# Mutating a nanobody against PaaD

The target was the phenylacetic acid degradation protein PaaD from Pseudomonadota.

Target sequence: MLSGDKASAALGMELQNVGAGTATLSMLVRRDMVNGHNIAHGGMVFSLADTAFACACNSHNVVNVAQSCHINFTRPALLGDVLTAKAVEVTRGRRSGVYDVRVENQDGKLVALFRGQCANLNENIVET

Starting nanobody, numbered sequentially rather than by an antibody scheme: QVQLVETGGGLVQAGGSLRLSCAASGRTDGIKVMAWFRQAPGTEREFVALIYRSGSAEYADSVKGRFVISRDNDKNMAYLQMNSLKSEDTAIYYCGAWAKVYDESTGRYINKFYWGQGTQVTVSS

Predicted complex (target, then binder):
């Protein structure tokens, strides 16, 4: 899934690990990600969390698609921060799964909380 | 593991200069970025400058044009040349490194940020 993802590569995301229902990614906040106050655009933080979520929900070798995602930004991400997104499986059923992602900076301070629901593509195809 | 040790801090008059050094040791071959952060009393630690292995650098706006970061990859050193120092530059300066290292507890390589112990810089008027 992520080896061909040009968006994650363009943002300099570094995969740390993938496990059964887990994934950890990191990313440096570069100057091209920040506004005039050196604060990263929220979409950059969201992209990191979403990528970690996608890795975690696809870690079971079945195709899943994102169904819904919600993010709360708890602290600004600043130029020079190294962000770490850790996705963990909350629950997984036959048709869907729920994953939490915590995004922290290099000081271990929480930057964002993300929850995503994915859907197993093969189990949710309905014939009409 | 990566260990970082800062040297070169001290007391300096406003308008003066200091050079900070950061020596990295341990598993240094995975260091991608070396950085300087600083923390003044009553504030959060803030970004000062970073430098990639390639030599490309980024600076906080507050220090741009006055501070120069450099590194010696062979010696695993980073340097911060601080010129035209102001009283607001008074802080503890921390070296940091973002590195890919082998984690024995998981049996995998991980990306981790390492901190030095910090060195005090005091700029007097």
């Amino acid at each position: 899934m992520l080896s061909g993802d040009k968006a994650s590569a363009a943002l300099g995301m570094e995969l740390q690990n993938v496990g059964a229902g887990t994934a950890t990614l990191s990313m440096l906040v570069r100057r091209d990600m920040v506004n005039g106050h050196n604060i990263a655009h929220g979409g950059m933080v969201f992209s990191l969390a979403d990528t970690a979520f996608a890795c975690a929900c696809n870690s079971h070798n079945v195709v899943n698609v994102a169904q819904s995602c919600h993010i709360n930004f708890t602290r600004p991400a600043l130029l020079g921060d190294v962000l770490t997104a850790k996705a963990v499986e909350v629950t997984r059923g036959r048709r869907s799964g729920v994953y939490d992602v915590r995004v922290e900076n290099q000081d271990g301070k929480l930057v964002a909380l993300f929850r995503g629901q994915c859907a197993n593509l093969n189990e949710n195809i309905v014939e009409t | 593991q990566v260990q970082l040790v800062e040297t070169g801090g001290g007391l300096v008059q406003a308008g003066g200069s200091l050079r900070l050094s950061c020596a990295a040791s341990g598993r240094t071959d995975g260091i991608k970025v070396m950085a300087w952060f600083r923390q003044a009393p009553g504030t959060e630690r803030e970004f000062v400058a970073l430098i990639y292995r390639s030599g490309s650098a980024e600076y906080a706006d507050s220090v741009k044009g006055r501070f120069v970061i450099s590194r010696d990859n062979d010696k695993n050193m980073a340097y911060l040349q601080m010129n035209s120092l102001k009283s607001e530059d008074t802080a503890i300066y921390y070296c940091g490194a973002w590195a890919k290292v082998y984690d024995e507890s998981t049996g995998r390589y991980i990306n981790k940020f390492y901190w030095g112990q910090g060195t005090q810089v005091t700029v007097s008027s």

All structures and binding effects described here were predicted; none was measured.

## Round 1: F113A

Against the starting design, which served as the first template, F113A in CDR3 likely lost heavily on binding. The binder's Phe113 had rested against the target's Val82 and Gln106, and the alanine variant could not be placed reliably on PaaD. A methyl group probably covered too little of that surface to replace an aromatic ring.

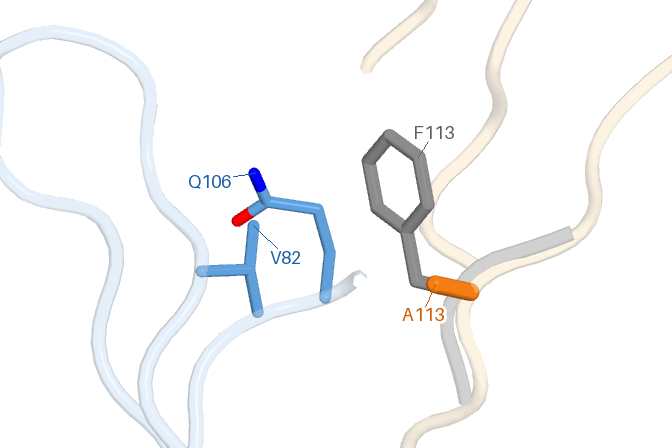
F113A laid onto the earlier design's pose, with the old side chain in gray, the new one in orange and the target's Val82 and Gln106 in blue. Dashes in these pictures mark polar contacts in a single prediction; a bond that most other predictions lack is treated as absent in the text.

## Round 2: D29S

D29S in CDR1 left predicted affinity about as it was. Neither aspartate nor serine made a lasting contact with the target, which suggested that the negative charge mattered little there. The template kept Asp29.

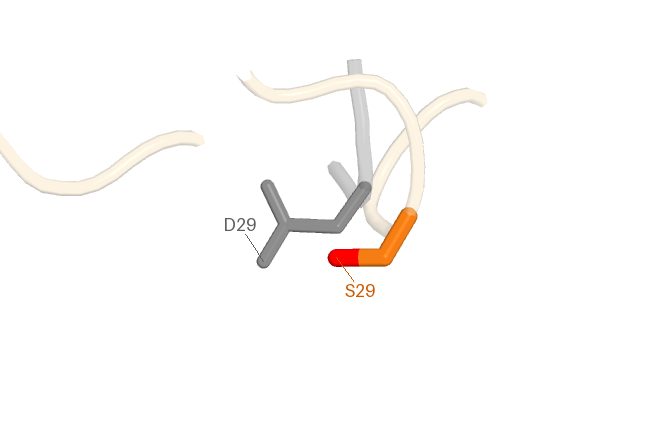
D29S, with no target residue near enough to be drawn.

## Round 3: K32R

For the K32R variant, modelled affinity fell relative to the template. Lys32 in CDR1 had formed a salt bridge with the target's Glu14, and arginine kept that bridge while also lying against the glutamate. These contacts did not explain the loss, and the mutation was dropped.

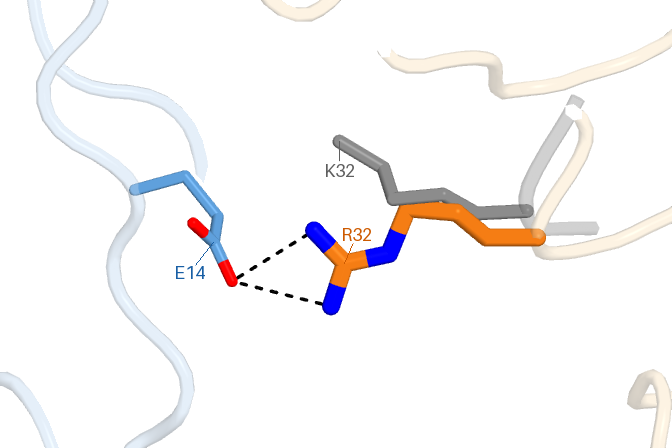
K32R beside the target's Glu14.

## Round 4: N111S

The N111S variant's predicted grip was about as tight as before. Asn111 in CDR3 had made a backbone hydrogen bond to the target's Gln16. Serine preserved it, and also touched and hydrogen-bonded to the target's Glu14. One small, neutral polar residue seemed able to stand in for another, but the added contacts brought no clear benefit, so Asn111 stayed.

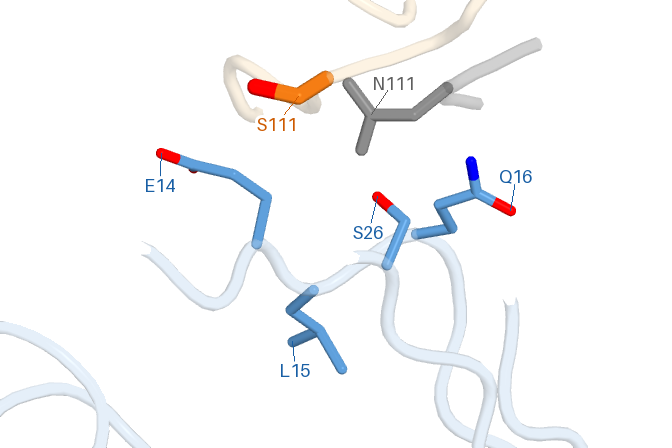
N111S with the target's Glu14, Leu15, Gln16 and Ser26.

## Round 5: W98I

Compared with the template, W98I in CDR3 was predicted to lose by a wide margin. The binder's Trp98 had spread across a strand surface formed by the target's Glu14, Ser26, Met27, Leu28 and Val82. With isoleucine, no dependable binding mode emerged. Although hydrophobic, its short, branched side chain presumably could not span the area covered by the flat indole.

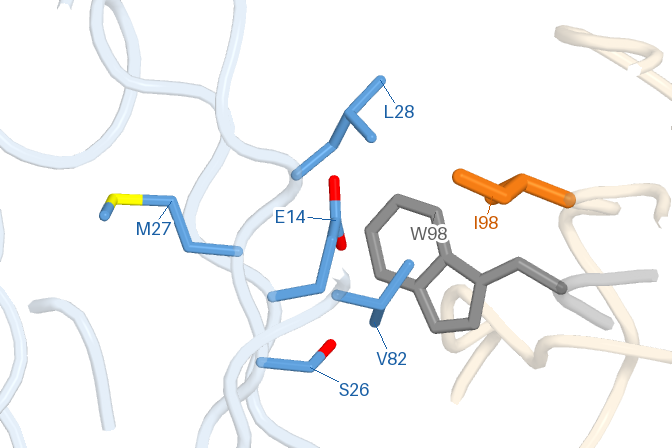
W98I with the target's Glu14, Ser26, Met27, Leu28 and Val82.

## Round 6: E104D

E104D in CDR3 improved computed affinity and was carried into the template. The mutation kept the negative charge while shortening the side chain by a methylene group. Neither residue engaged the target steadily, so direct contacts did not account for the gain, although an effect on loop conformation was possible.

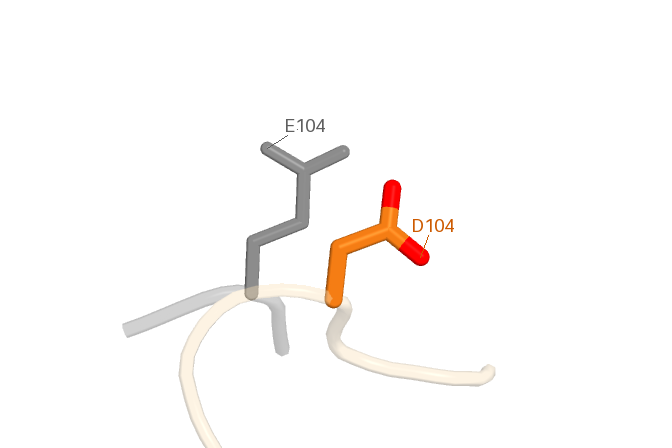
E104D, with no target residue close enough to appear.

## Round 7: N111K

With N111K, predicted affinity dropped far below that of the new template. There the binder's Asn111 lay against the target's Glu14, whereas the lysine variant had no convincing position on the target. Lysine could in principle have paired with that glutamate, but its long, charged side chain may have been hard to accommodate so close to the target's strand.

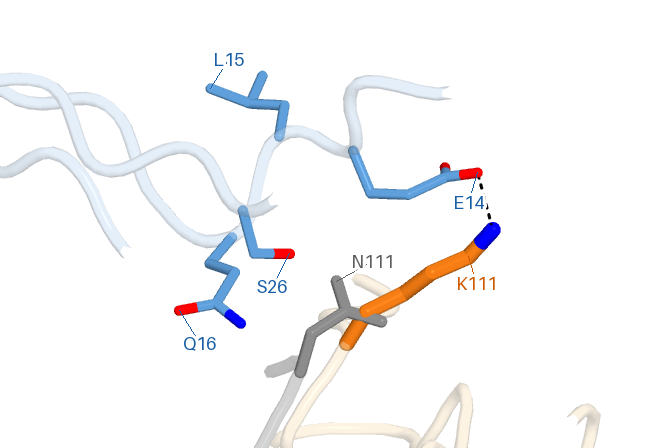
N111K with the target's Glu14, Leu15, Gln16 and Ser26.

## Round 8: Y52L

The Y52L variant's modelled hold on PaaD was tighter than before, and it became the template. Tyr52 in CDR2 had leaned on the target's Leu28, which the smaller leucine only grazed. The reduced contact offered no explanation for the gain, though the result suggested that an aromatic ring was dispensable here.

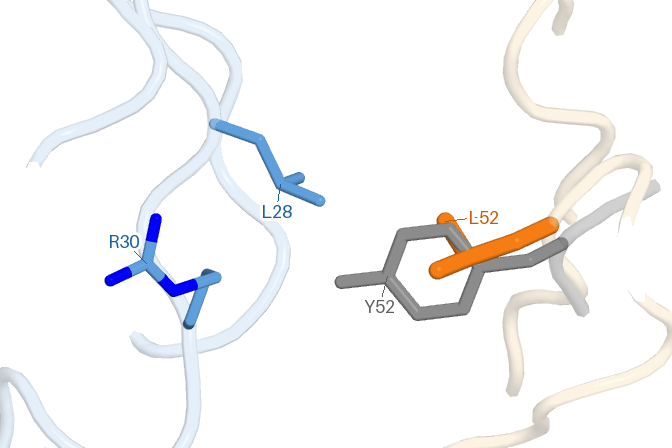
Y52L near the target's Leu28 and Arg30.

## Round 9: N111D

Against the updated template, N111D likely lost on binding. The binder's Asn111 had hydrogen-bonded to the backbone of the target's Leu15 and made a backbone hydrogen bond to Gln16. Aspartate lost the first bond, kept the second, pressed against Gln16 and bonded to the target's Ser26. It also brought a negative charge near the target's Glu14, and that repulsion plausibly outweighed the new contacts.

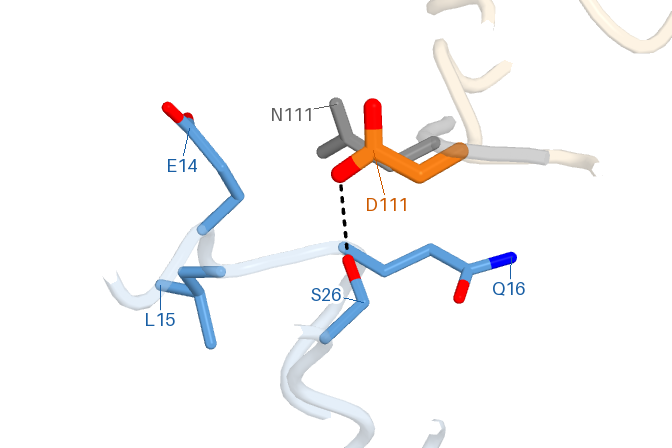
N111D with the target's Glu14, Leu15, Gln16 and Ser26.

## Round 10: L50I, Y59H, R108W and Y109L

Together, L50I and Y59H in CDR2 and R108W and Y109L in CDR3 greatly weakened predicted affinity, and none was kept. Like their predecessors, Ile50 met the target's Leu28, His59 made a backbone hydrogen bond to its Arg31, and Leu109 brushed its Gln16.

The binder's Arg108, however, had hydrogen-bonded to the backbone of the target's Val18, and tryptophan found no stable partner. New salt bridges from the binder's Lys32 and Lys100 to the target's Glu14 did not rescue the variant. The missing bond may have contributed, but no single mutation could be blamed.

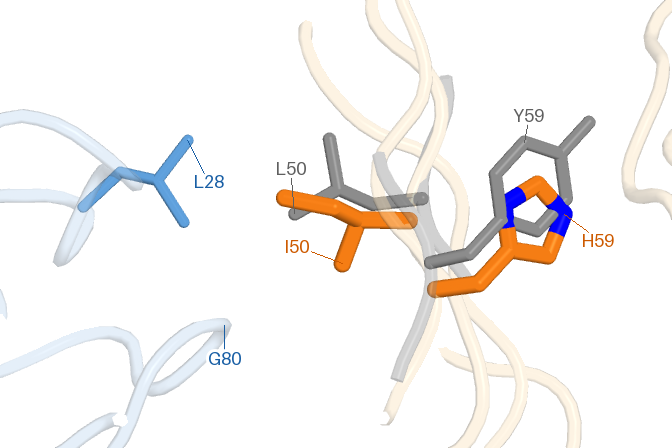
L50I and Y59H with the target's Leu28 and Gly80.

## Round 11: E58Y

For the E58Y variant, computed affinity fell steeply. Glu58 in CDR2 had lain against the target's Arg31 and Leu79 and formed a salt bridge with the arginine. With tyrosine, the complex could not be modelled with confidence. Loss of the charge pair was a likely cause, perhaps compounded by the bulk of the ring.

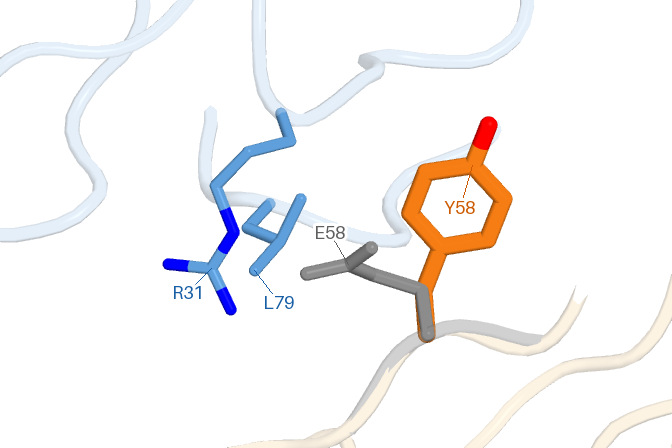
E58Y laid onto the earlier design's pose, with the target's Arg31 and Leu79.

## Round 12: W98N

The W98N variant's predicted grip was far looser than the template's. The binder's Trp98 had covered its broad patch and, in this template, also hydrogen-bonded to the target's Ser26. Asparagine reached only the target's Val82. The binder's Lys32 gained a salt bridge to the target's Glu14, and its Asn111 gained hydrogen bonds to Glu14 and Ser26, but these polar links apparently could not replace the indole's packing.

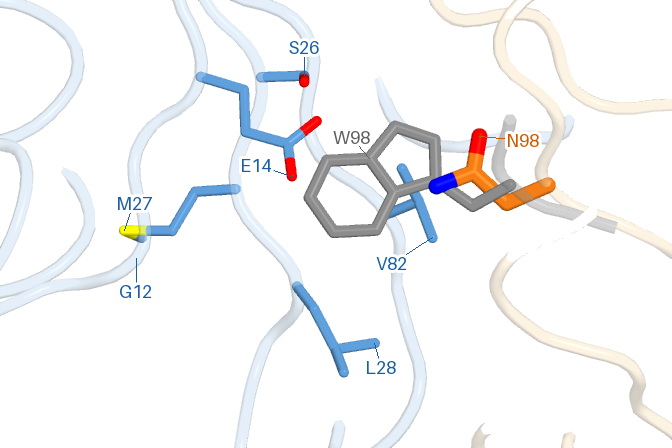
W98N with the target's Gly12, Glu14, Ser26, Met27, Leu28 and Val82.

## Round 13: W98L

Set against the template, W98L likely bound much more weakly. Of the tryptophan's partners on the target, leucine retained only Val82, and the binder's Leu50 also lost touch with the target's Leu28. The binder's Lys32 and Asn111 gained the same polar links as with W98N. Taken with isoleucine and asparagine, this implied that the site needed size and shape beyond simple hydrophobicity.

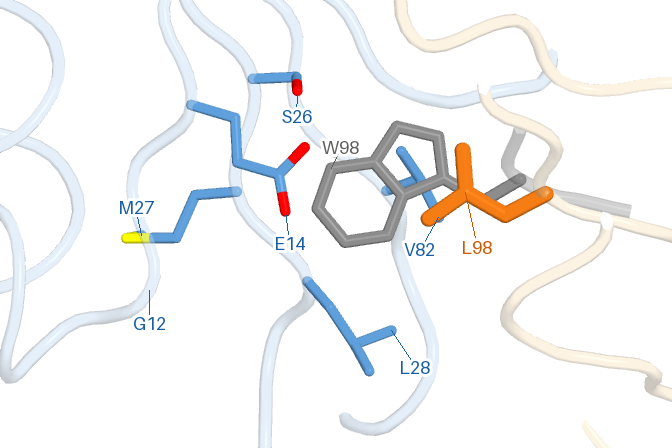
W98L with the target's Gly12, Glu14, Ser26, Met27, Leu28 and Val82.

## Round 14: S56D, A57P, T106S and F113Y

The combination of S56D and A57P in CDR2 with T106S and F113Y in CDR3 improved predicted affinity, and all four entered the template. Binder positions 56, 57 and 106 had no persistent target contact before or after. Tyr113 sat against the target's Val82 and Gln106 as phenylalanine had, preserving the ring that alanine lacked. Proline might have stiffened CDR2, but the contacts left the gain unexplained and no mutation was tested alone.

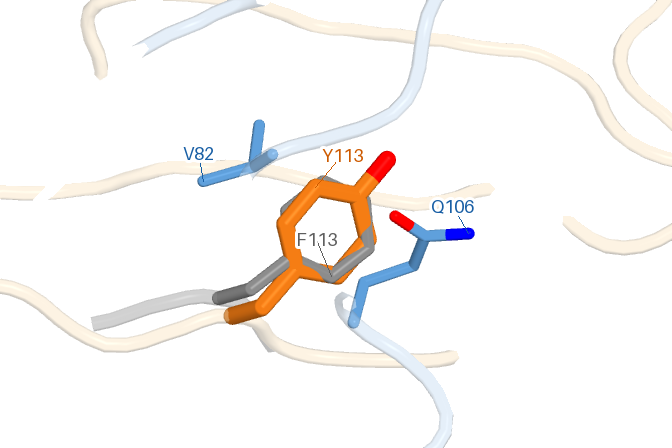
F113Y with the target's Val82 and Gln106.

## Round 15: L50M, Y59R, W98F and Y109H

For the variant carrying L50M, Y59R, W98F and Y109H, modelled affinity declined, and the template stood. In CDR2, Met50 kept contact with the target's Leu28 and extended to Gly80, while Arg59 gave up the backbone hydrogen bond to the target's Arg31 and only skimmed Leu79. In CDR3, His109 remained in marginal contact with the target's Gln16, and Phe98 retained only Val82 from the tryptophan's patch.

The binder's Lys32 and Asn111 again gained the polar links seen with W98N. The shrunken footprint echoed rounds 12 and 13, although the loss could not be assigned to W98F alone.

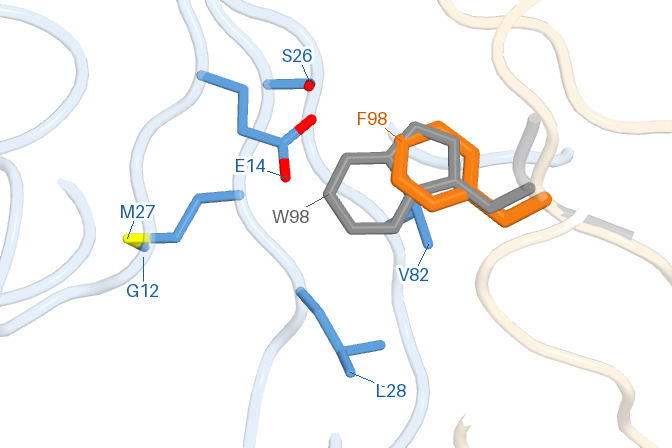
W98F with the target's Gly12, Glu14, Ser26, Met27, Leu28 and Val82.

## The final design: Y52L, S56D, A57P, E104D, T106S and F113Y

The best design was the template from round 14. It was predicted to bind far better than the starting nanobody, with a confidently modelled interface.

Final sequence: QVQLVETGGGLVQAGGSLRLSCAASGRTDGIKVMAWFRQAPGTEREFVALILRSGDPEYADSVKGRFVISRDNDKNMAYLQMNSLKSEDTAIYYCGAWAKVYDDSSGRYINKYYWGQGTQVTVSS

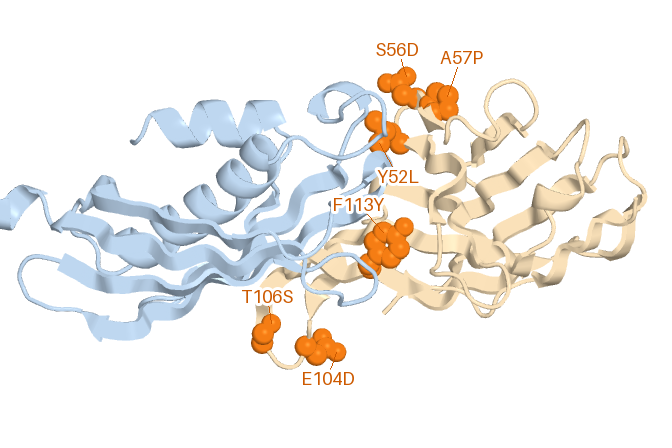
The whole final complex, with the target in pale blue, the binder in pale orange and side chains that differ from the start as orange spheres.

## What the predictions favored

The predictions favored tryptophan at binder position 98, covering the target's strands around Ser26, Leu28 and Val82, and an aromatic ring at 113 against the target's Val82 and Gln106. They also favored glutamate at 58, opposite the target's Arg31. Lysine was preferred to arginine at binder position 32, and a small, neutral polar residue suited 111.

The framework supplied further contacts, whose importance went untested. The binder's Phe37 and Trp115 met the target's Gln106, and its Phe47 covered the target's Leu79 and Gly80. Its Glu44, Arg45 and Asp61 paired with the target's Arg75, Asp107 and Arg31, respectively.

The models argued against shrinking the binder's Trp98, removing the ring at 113, replacing the acid at 58 with tyrosine, or placing either charge at 111. Predicted gains came with those anchors intact, from leucine at 52, aspartate at 104, and Asp56, Pro57, Ser106 and Tyr113 as a group.